Changes to a helical minibinder for a cyclic nucleotide-binding domain

The target is the cyclic nucleotide-binding domain-containing protein from Oscillatoriales.

Target sequence: MNKALFILSQLNTDDVEWMIEKGRLVTIPANTTLIREGEKINALYLVVRGSLSVFIEPMGHREEIAWIWRGEIVGEISFIDDRPTLASVRAVEDTIVLAISRVELMSKIQKDLGFASRFYRGISMILTHRMRDTVQRLGYHQELETIEAEDVDDDINPAMLENLELAVAKLNWLMESVMN

Starting minibinder sequence: GPSLREAFRKIAGSAKTVQSLKRAVEESDLSDSEKDIAFFFIDYASKRVNGEGNFKEVLTRALRYFEKFERRRQ

All structures here are modelled, and whether a change strengthens, weakens or preserves binding is judged by computation, not by measurement.

1. The first design makes the change K47E in helix 3 of the binder. Its predicted affinity increases over that of the starting design, so E47 is carried forward. In the starting model, K47 lies against the target's D133. E47 instead hydrogen-bonds to the target's H129, although its negative charge now sits near that of D133, and the binder's K68 loses a hydrogen bond to the backbone of I156. The new polar contact with H129 probably outweighs these costs.

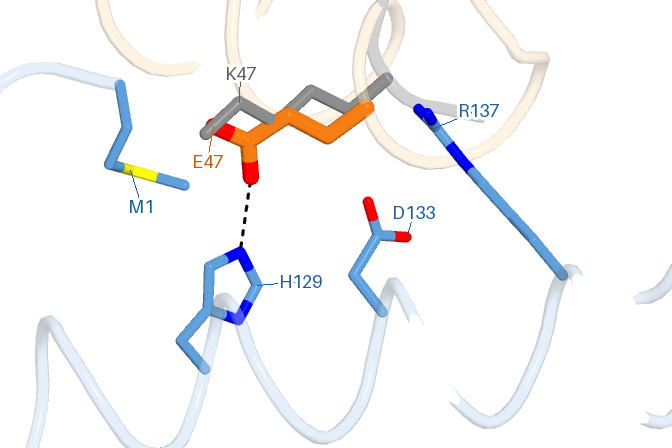
Close-up of K47E, with the old side chain in gray, the new one in orange and target residues M1, H129, D133 and R137 in blue. In every panel, a dashed line is a polar contact in that particular model; the description keeps to bonds found in a majority of the models.

2. The next design adds Q19R in helix 2. It outperforms the running best in silico and replaces it. Q19 rests on the target's W67; R19 keeps that contact and adds a salt bridge with the target's E64. Elsewhere, the binder's R23 pairs with the target's E93, and the binder's E26 settles against R70. A likely reason for the gain is charge, since arginine can pair with an acidic residue where neutral glutamine cannot.

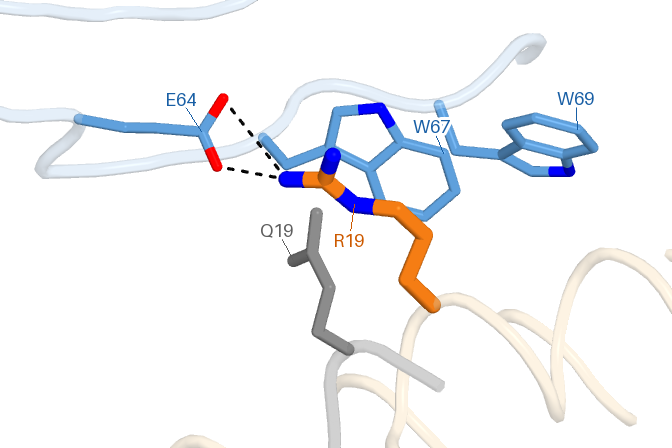
Close-up of Q19R beside target residues E64, W67 and W69.

3. T60Q alters a position in helix 4. Predicted affinity is essentially unchanged, and the running best keeps T60. Neither threonine nor the longer glutamine makes a lasting contact with the target in the models. The neutral outcome is therefore unsurprising: one uncharged polar side chain replaces another away from the contacts that hold the complex together.

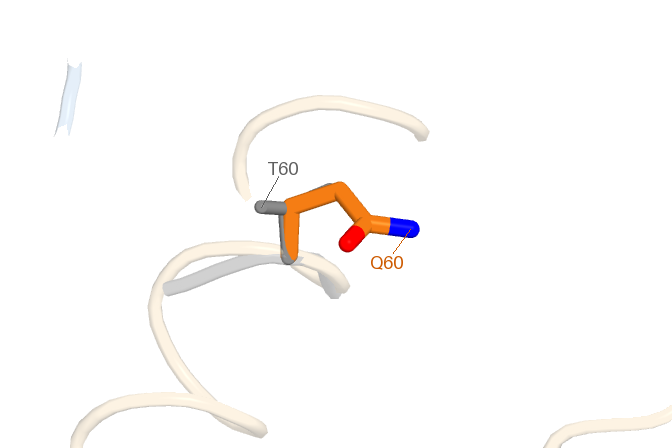
Close-up of T60Q, where no target residue is near enough to be drawn.

4. This design combines E26R in helix 2 with I37H and E47L in helix 3. It is expected to reduce affinity greatly, and none of the three changes is kept. In the running best, E26 forms a salt bridge with the target's R70 and touches W69, I37 sits against L164, and E47 hydrogen-bonds to N2 and H129. The variant's placement on the target is not predicted reliably, so its new contacts cannot be read. Placing arginine opposite R70 may contribute through charge repulsion, but the three effects cannot be separated.

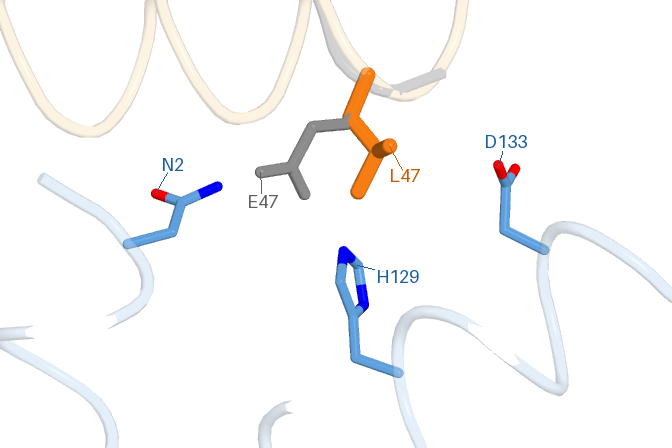
Close-up of E47L, with the variant laid onto the earlier design's pose, near target residues N2, H129 and D133.

5. R19L in helix 2 is joined here by Y65F and R72V in helix 4. The design falls far below the running best in predicted affinity, and R19, Y65 and R72 remain. L19 still covers W67 and reaches W69, but gives up the salt bridge with the target's E64. F65 loses the contact that Y65 makes with I156, while V72 stays against L161 and E162 without arginine's salt bridge to E162. The shared loss of charge pairing at positions 19 and 72 is a plausible cause, though no single change can be blamed.

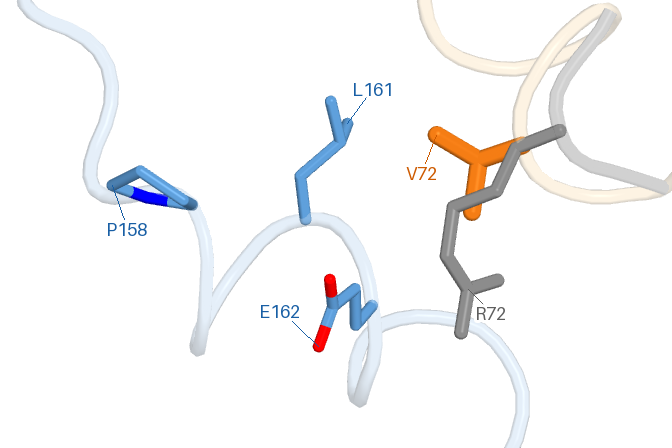
Close-up of R72V beside target residues P158, L161 and E162.

6. F39P changes a residue within helix 3. The design underperforms in silico, and F39 is retained. The phenylalanine lies against the target's M1 and W69, whereas the proline has only a marginal contact with W69. Some neighbours gain contacts, with I37 reaching V168 and both F40 and Y44 reaching M1, but E26 and D36 lose contacts with R70 and V168 respectively. The loss of an aromatic side chain beside W69 probably matters most.

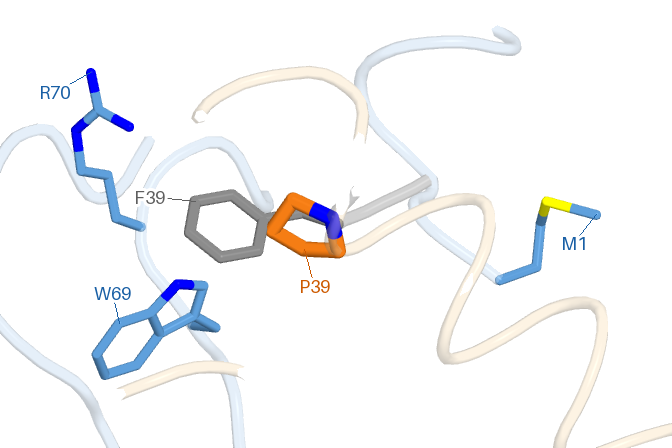
Close-up of F39P beside target residues M1, W69 and R70.

7. R19K in helix 2 and F40M in helix 3 are tried together. Predicted affinity decreases sharply, so R19 and F40 stay in the running best. K19 preserves both the salt bridge with the target's E64 and the contact with W67. M40 still meets L5, M160 and L164, exchanging N2 for M1. The binder's E26 also loses its contact with R70, and E47 its hydrogen bond to N2. Replacing an aromatic ring with a flexible chain may be unfavourable at position 40, but these modest contact changes do not explain so large a drop.

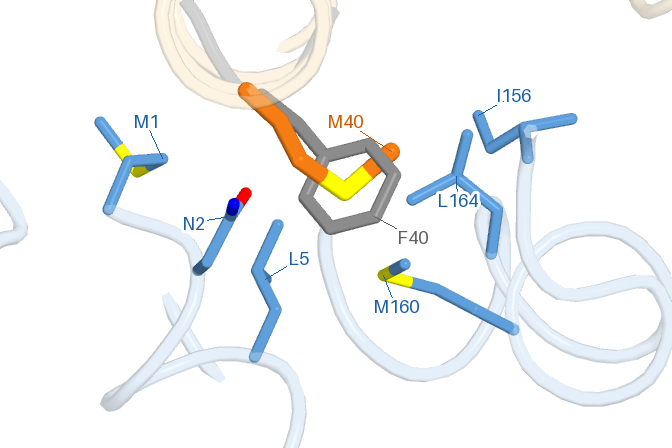
Close-up of F40M beside target residues M1, N2, L5, I156, M160 and L164.

8. Two changes in helix 4, R64E and R72Y, make up this design. Together they are expected to enhance affinity, and both enter the running best. R64 has only a slight contact with the target's D153, and E64 has no lasting one. At position 72, arginine's salt bridge with E162 disappears, but Y72 still lies against L161 and E162, adds P158 and hydrogen-bonds to E165. Tyrosine's aromatic surface and polar group may suit this mixed patch, although the pair does not show how much either change contributes.

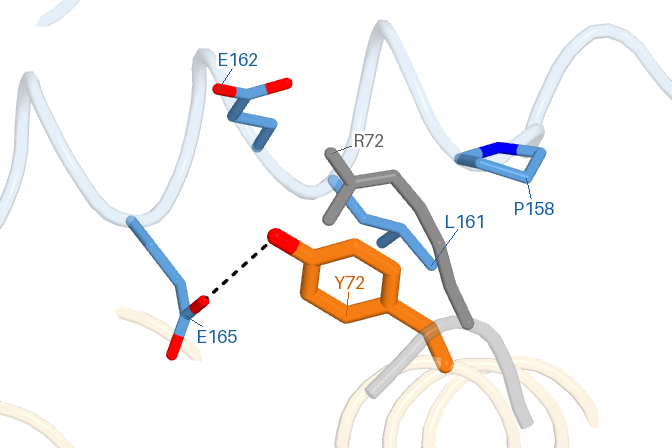
Close-up of R72Y beside target residues P158, L161, E162 and E165.

9. E64L revisits helix 4 as a single change. Its predicted affinity is lower than that of the running best, which keeps E64. The leucine gains a nonpolar contact with the target's V152, where the glutamate has no lasting contact. Meanwhile, the binder's Y72 loses its hydrogen bond to E165. That loss may contribute, but the contacts do not fully account for the result; evidently, an added greasy contact does not guarantee a better prediction.

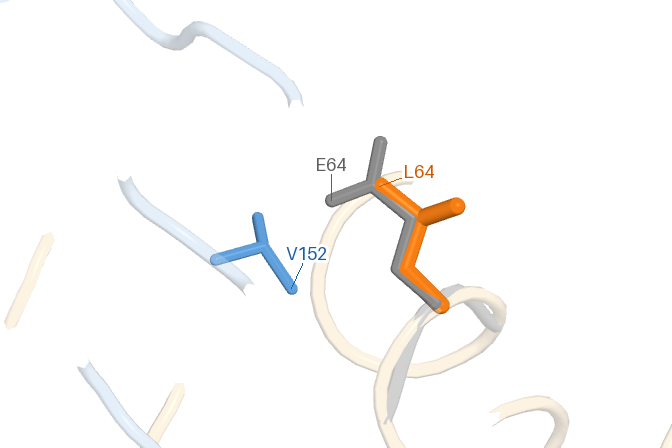
Close-up of E64L beside the target residue V152.

10. A7S in helix 1 is combined with F40Y and R48K in helix 3. This design surpasses the running best in predicted affinity, and all three changes are carried forward. Position 7 has no lasting target contact before or after. Y40 keeps M160 and L164 but leaves M1 and L5, while the neighbouring Y44 loses M160. K48 turns a weak contact near V152 and D155 into a firmer one, including a salt bridge with D155. That charge pairing may help, though the separate contributions remain unknown.

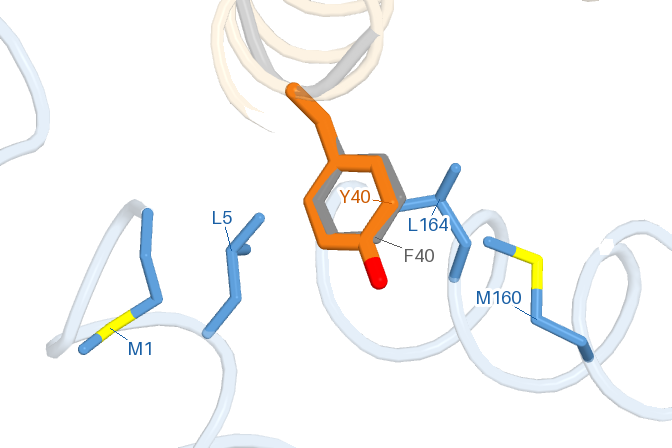
Close-up of F40Y beside target residues M1, L5, M160 and L164.

11. I37L exchanges one nonpolar residue for another in helix 3. The exchange is expected to reduce affinity, and I37 is retained. Isoleucine sits against the target's V168; leucine turns to L164 instead. Y40 gains a contact with L5, but K48 no longer touches V152. Since the two side chains have the same size and polarity, the difference probably lies in their branching and how each fits this surface.

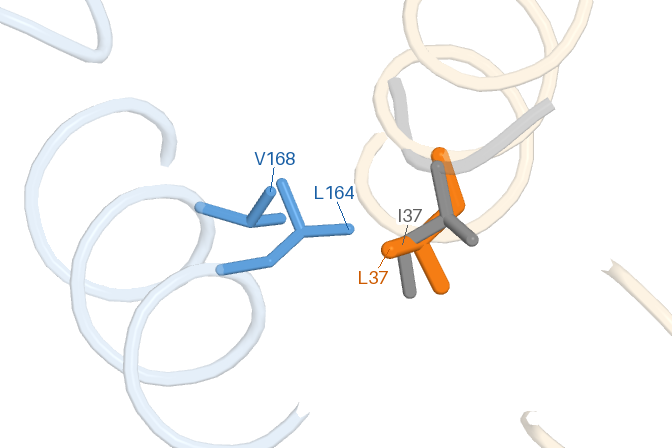
Close-up of I37L beside target residues L164 and V168.

12. K10L in helix 1, E26L in helix 2 and V49A in the following loop after helix 3 form the next design. It ranks below the running best in silico, so all three original residues stay. Neither K10 nor V49 has a lasting target contact, and their replacements gain none. E26 loses its salt bridge with the target's R70 when it becomes leucine, though L26 still touches R70 and adds W69. The binder's D32 takes up a salt bridge with R70. Losing the negative charge at position 26 is a reasonable explanation, but the other changes prevent a firm assignment.

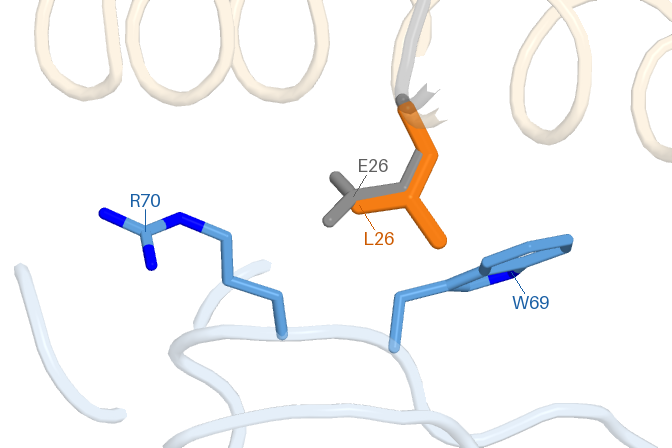
Close-up of E26L beside target residues W69 and R70.

13. S33D and E47D in helix 3 accompany K68R in helix 4. Predicted affinity holds about level, and the running best is left as it was. D33 keeps the hydrogen bond to the target's N172 and adds contact with V168. D47 loses H129 and sits near the like-charged D133. R68 hydrogen-bonds to the backbone of I156 instead of D153, while K48 loses its salt bridge with D155. These gains and losses may offset one another, so the level result does not show that each change is harmless alone.

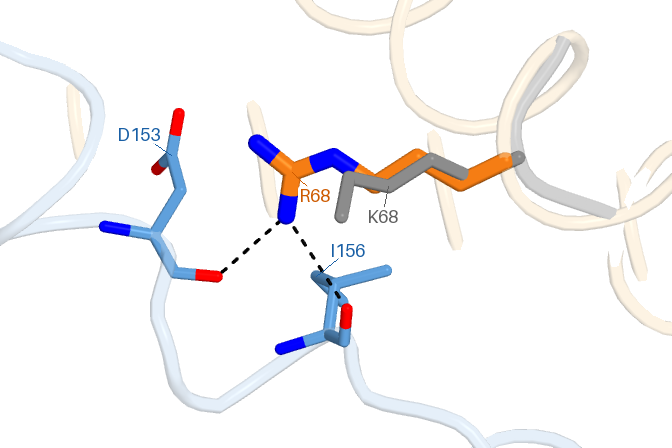
Close-up of K68R beside target residues D153 and I156.

14. D32N in helix 3 is joined by E64L and Y72W in helix 4. The design underperforms the running best in silico, which keeps D32, E64 and Y72. N32 has weaker contact with the target's R70 than D32 does, but removes a negative charge near E176. L64 again reaches V152, and W72 retains its neighbours while adding contact with E165. E64L also lowers predicted affinity when tried alone, so it may contribute here; the new tryptophan contact does not rescue the combination.

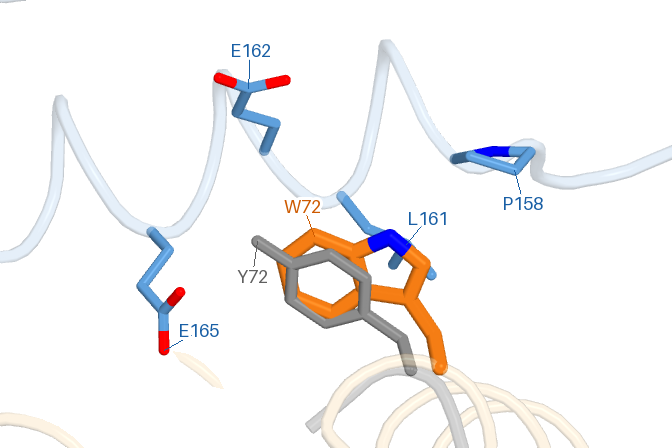
Close-up of Y72W beside target residues P158, L161, E162 and E165.

15. R23L in helix 2 is combined with K35H and D43R in helix 3. Predicted affinity drops far below that of the running best, and the changes are not adopted. L23 loses both W69 and the salt bridge with the target's E93, while H35 loses a slight contact with R70. R43 gains a salt bridge with E72, yet the whole binder shifts on the target. K22 takes over the pairing with E93, but E26 loses its salt bridge with R70. The lost charge pairs may explain part of the decline, without isolating any one change.

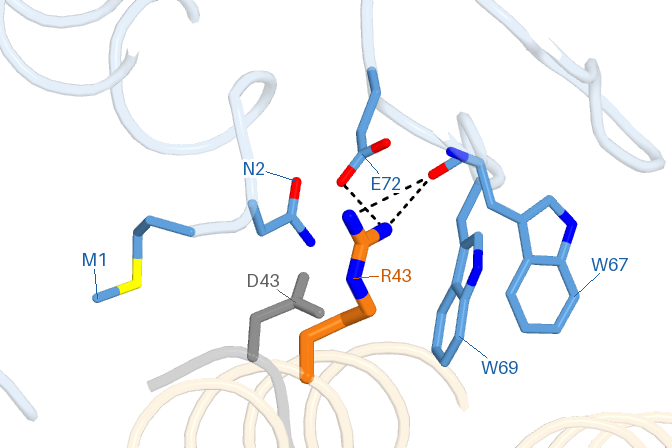
Close-up of D43R beside target residues M1, N2, W67, W69 and E72.

The overall best is the design that introduces A7S/F40Y/R48K, which also carries K47E, Q19R and R64E/R72Y. Its predicted affinity is far higher than that of the starting design, and its modelled interface is confident.

Final minibinder sequence: GPSLRESFRKIAGSAKTVRSLKRAVEESDLSDSEKDIAFYFIDYASEKVNGEGNFKEVLTRALEYFEKFERYRQ

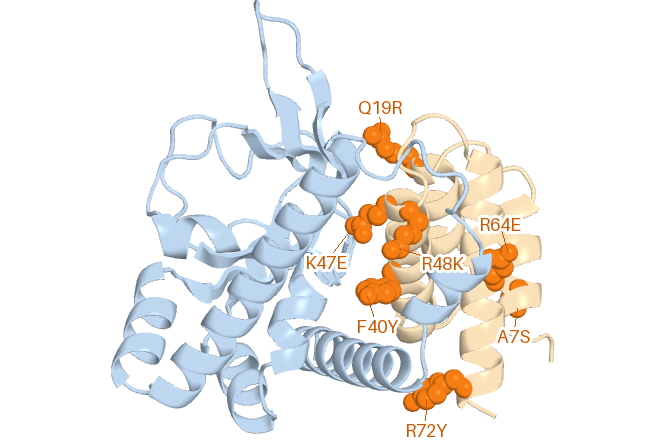
The whole final complex, with the target in pale blue, the binder in pale orange and side chains that differ from the start as orange spheres.

The predictions favor a binder that matches this target's charges while covering its nonpolar patches. In helix 2, a basic residue at position 19 can pair with the target's E64, with arginine the best supported choice; R23 faces E93, and an acidic residue at 26 suits R70. In helix 3, I37 and F39 serve the nonpolar and aromatic surface near V168 and W69, and the single changes to leucine and proline are both unfavorable. An aromatic residue at 40 looks suitable beside M160 and L164, though its variants are tested only in combinations. Glutamate at 47 can engage H129, while a basic residue at 48 can pair with D155. In helix 4, tyrosine at 72 suits the patch around P158, L161 and E162, again with its separate effect unresolved. Leucine at 64 is best avoided despite its contact with V152. More broadly, the predictions caution against giving up charge pairs for nonpolar contact alone, or judging a change only by the contacts it gains.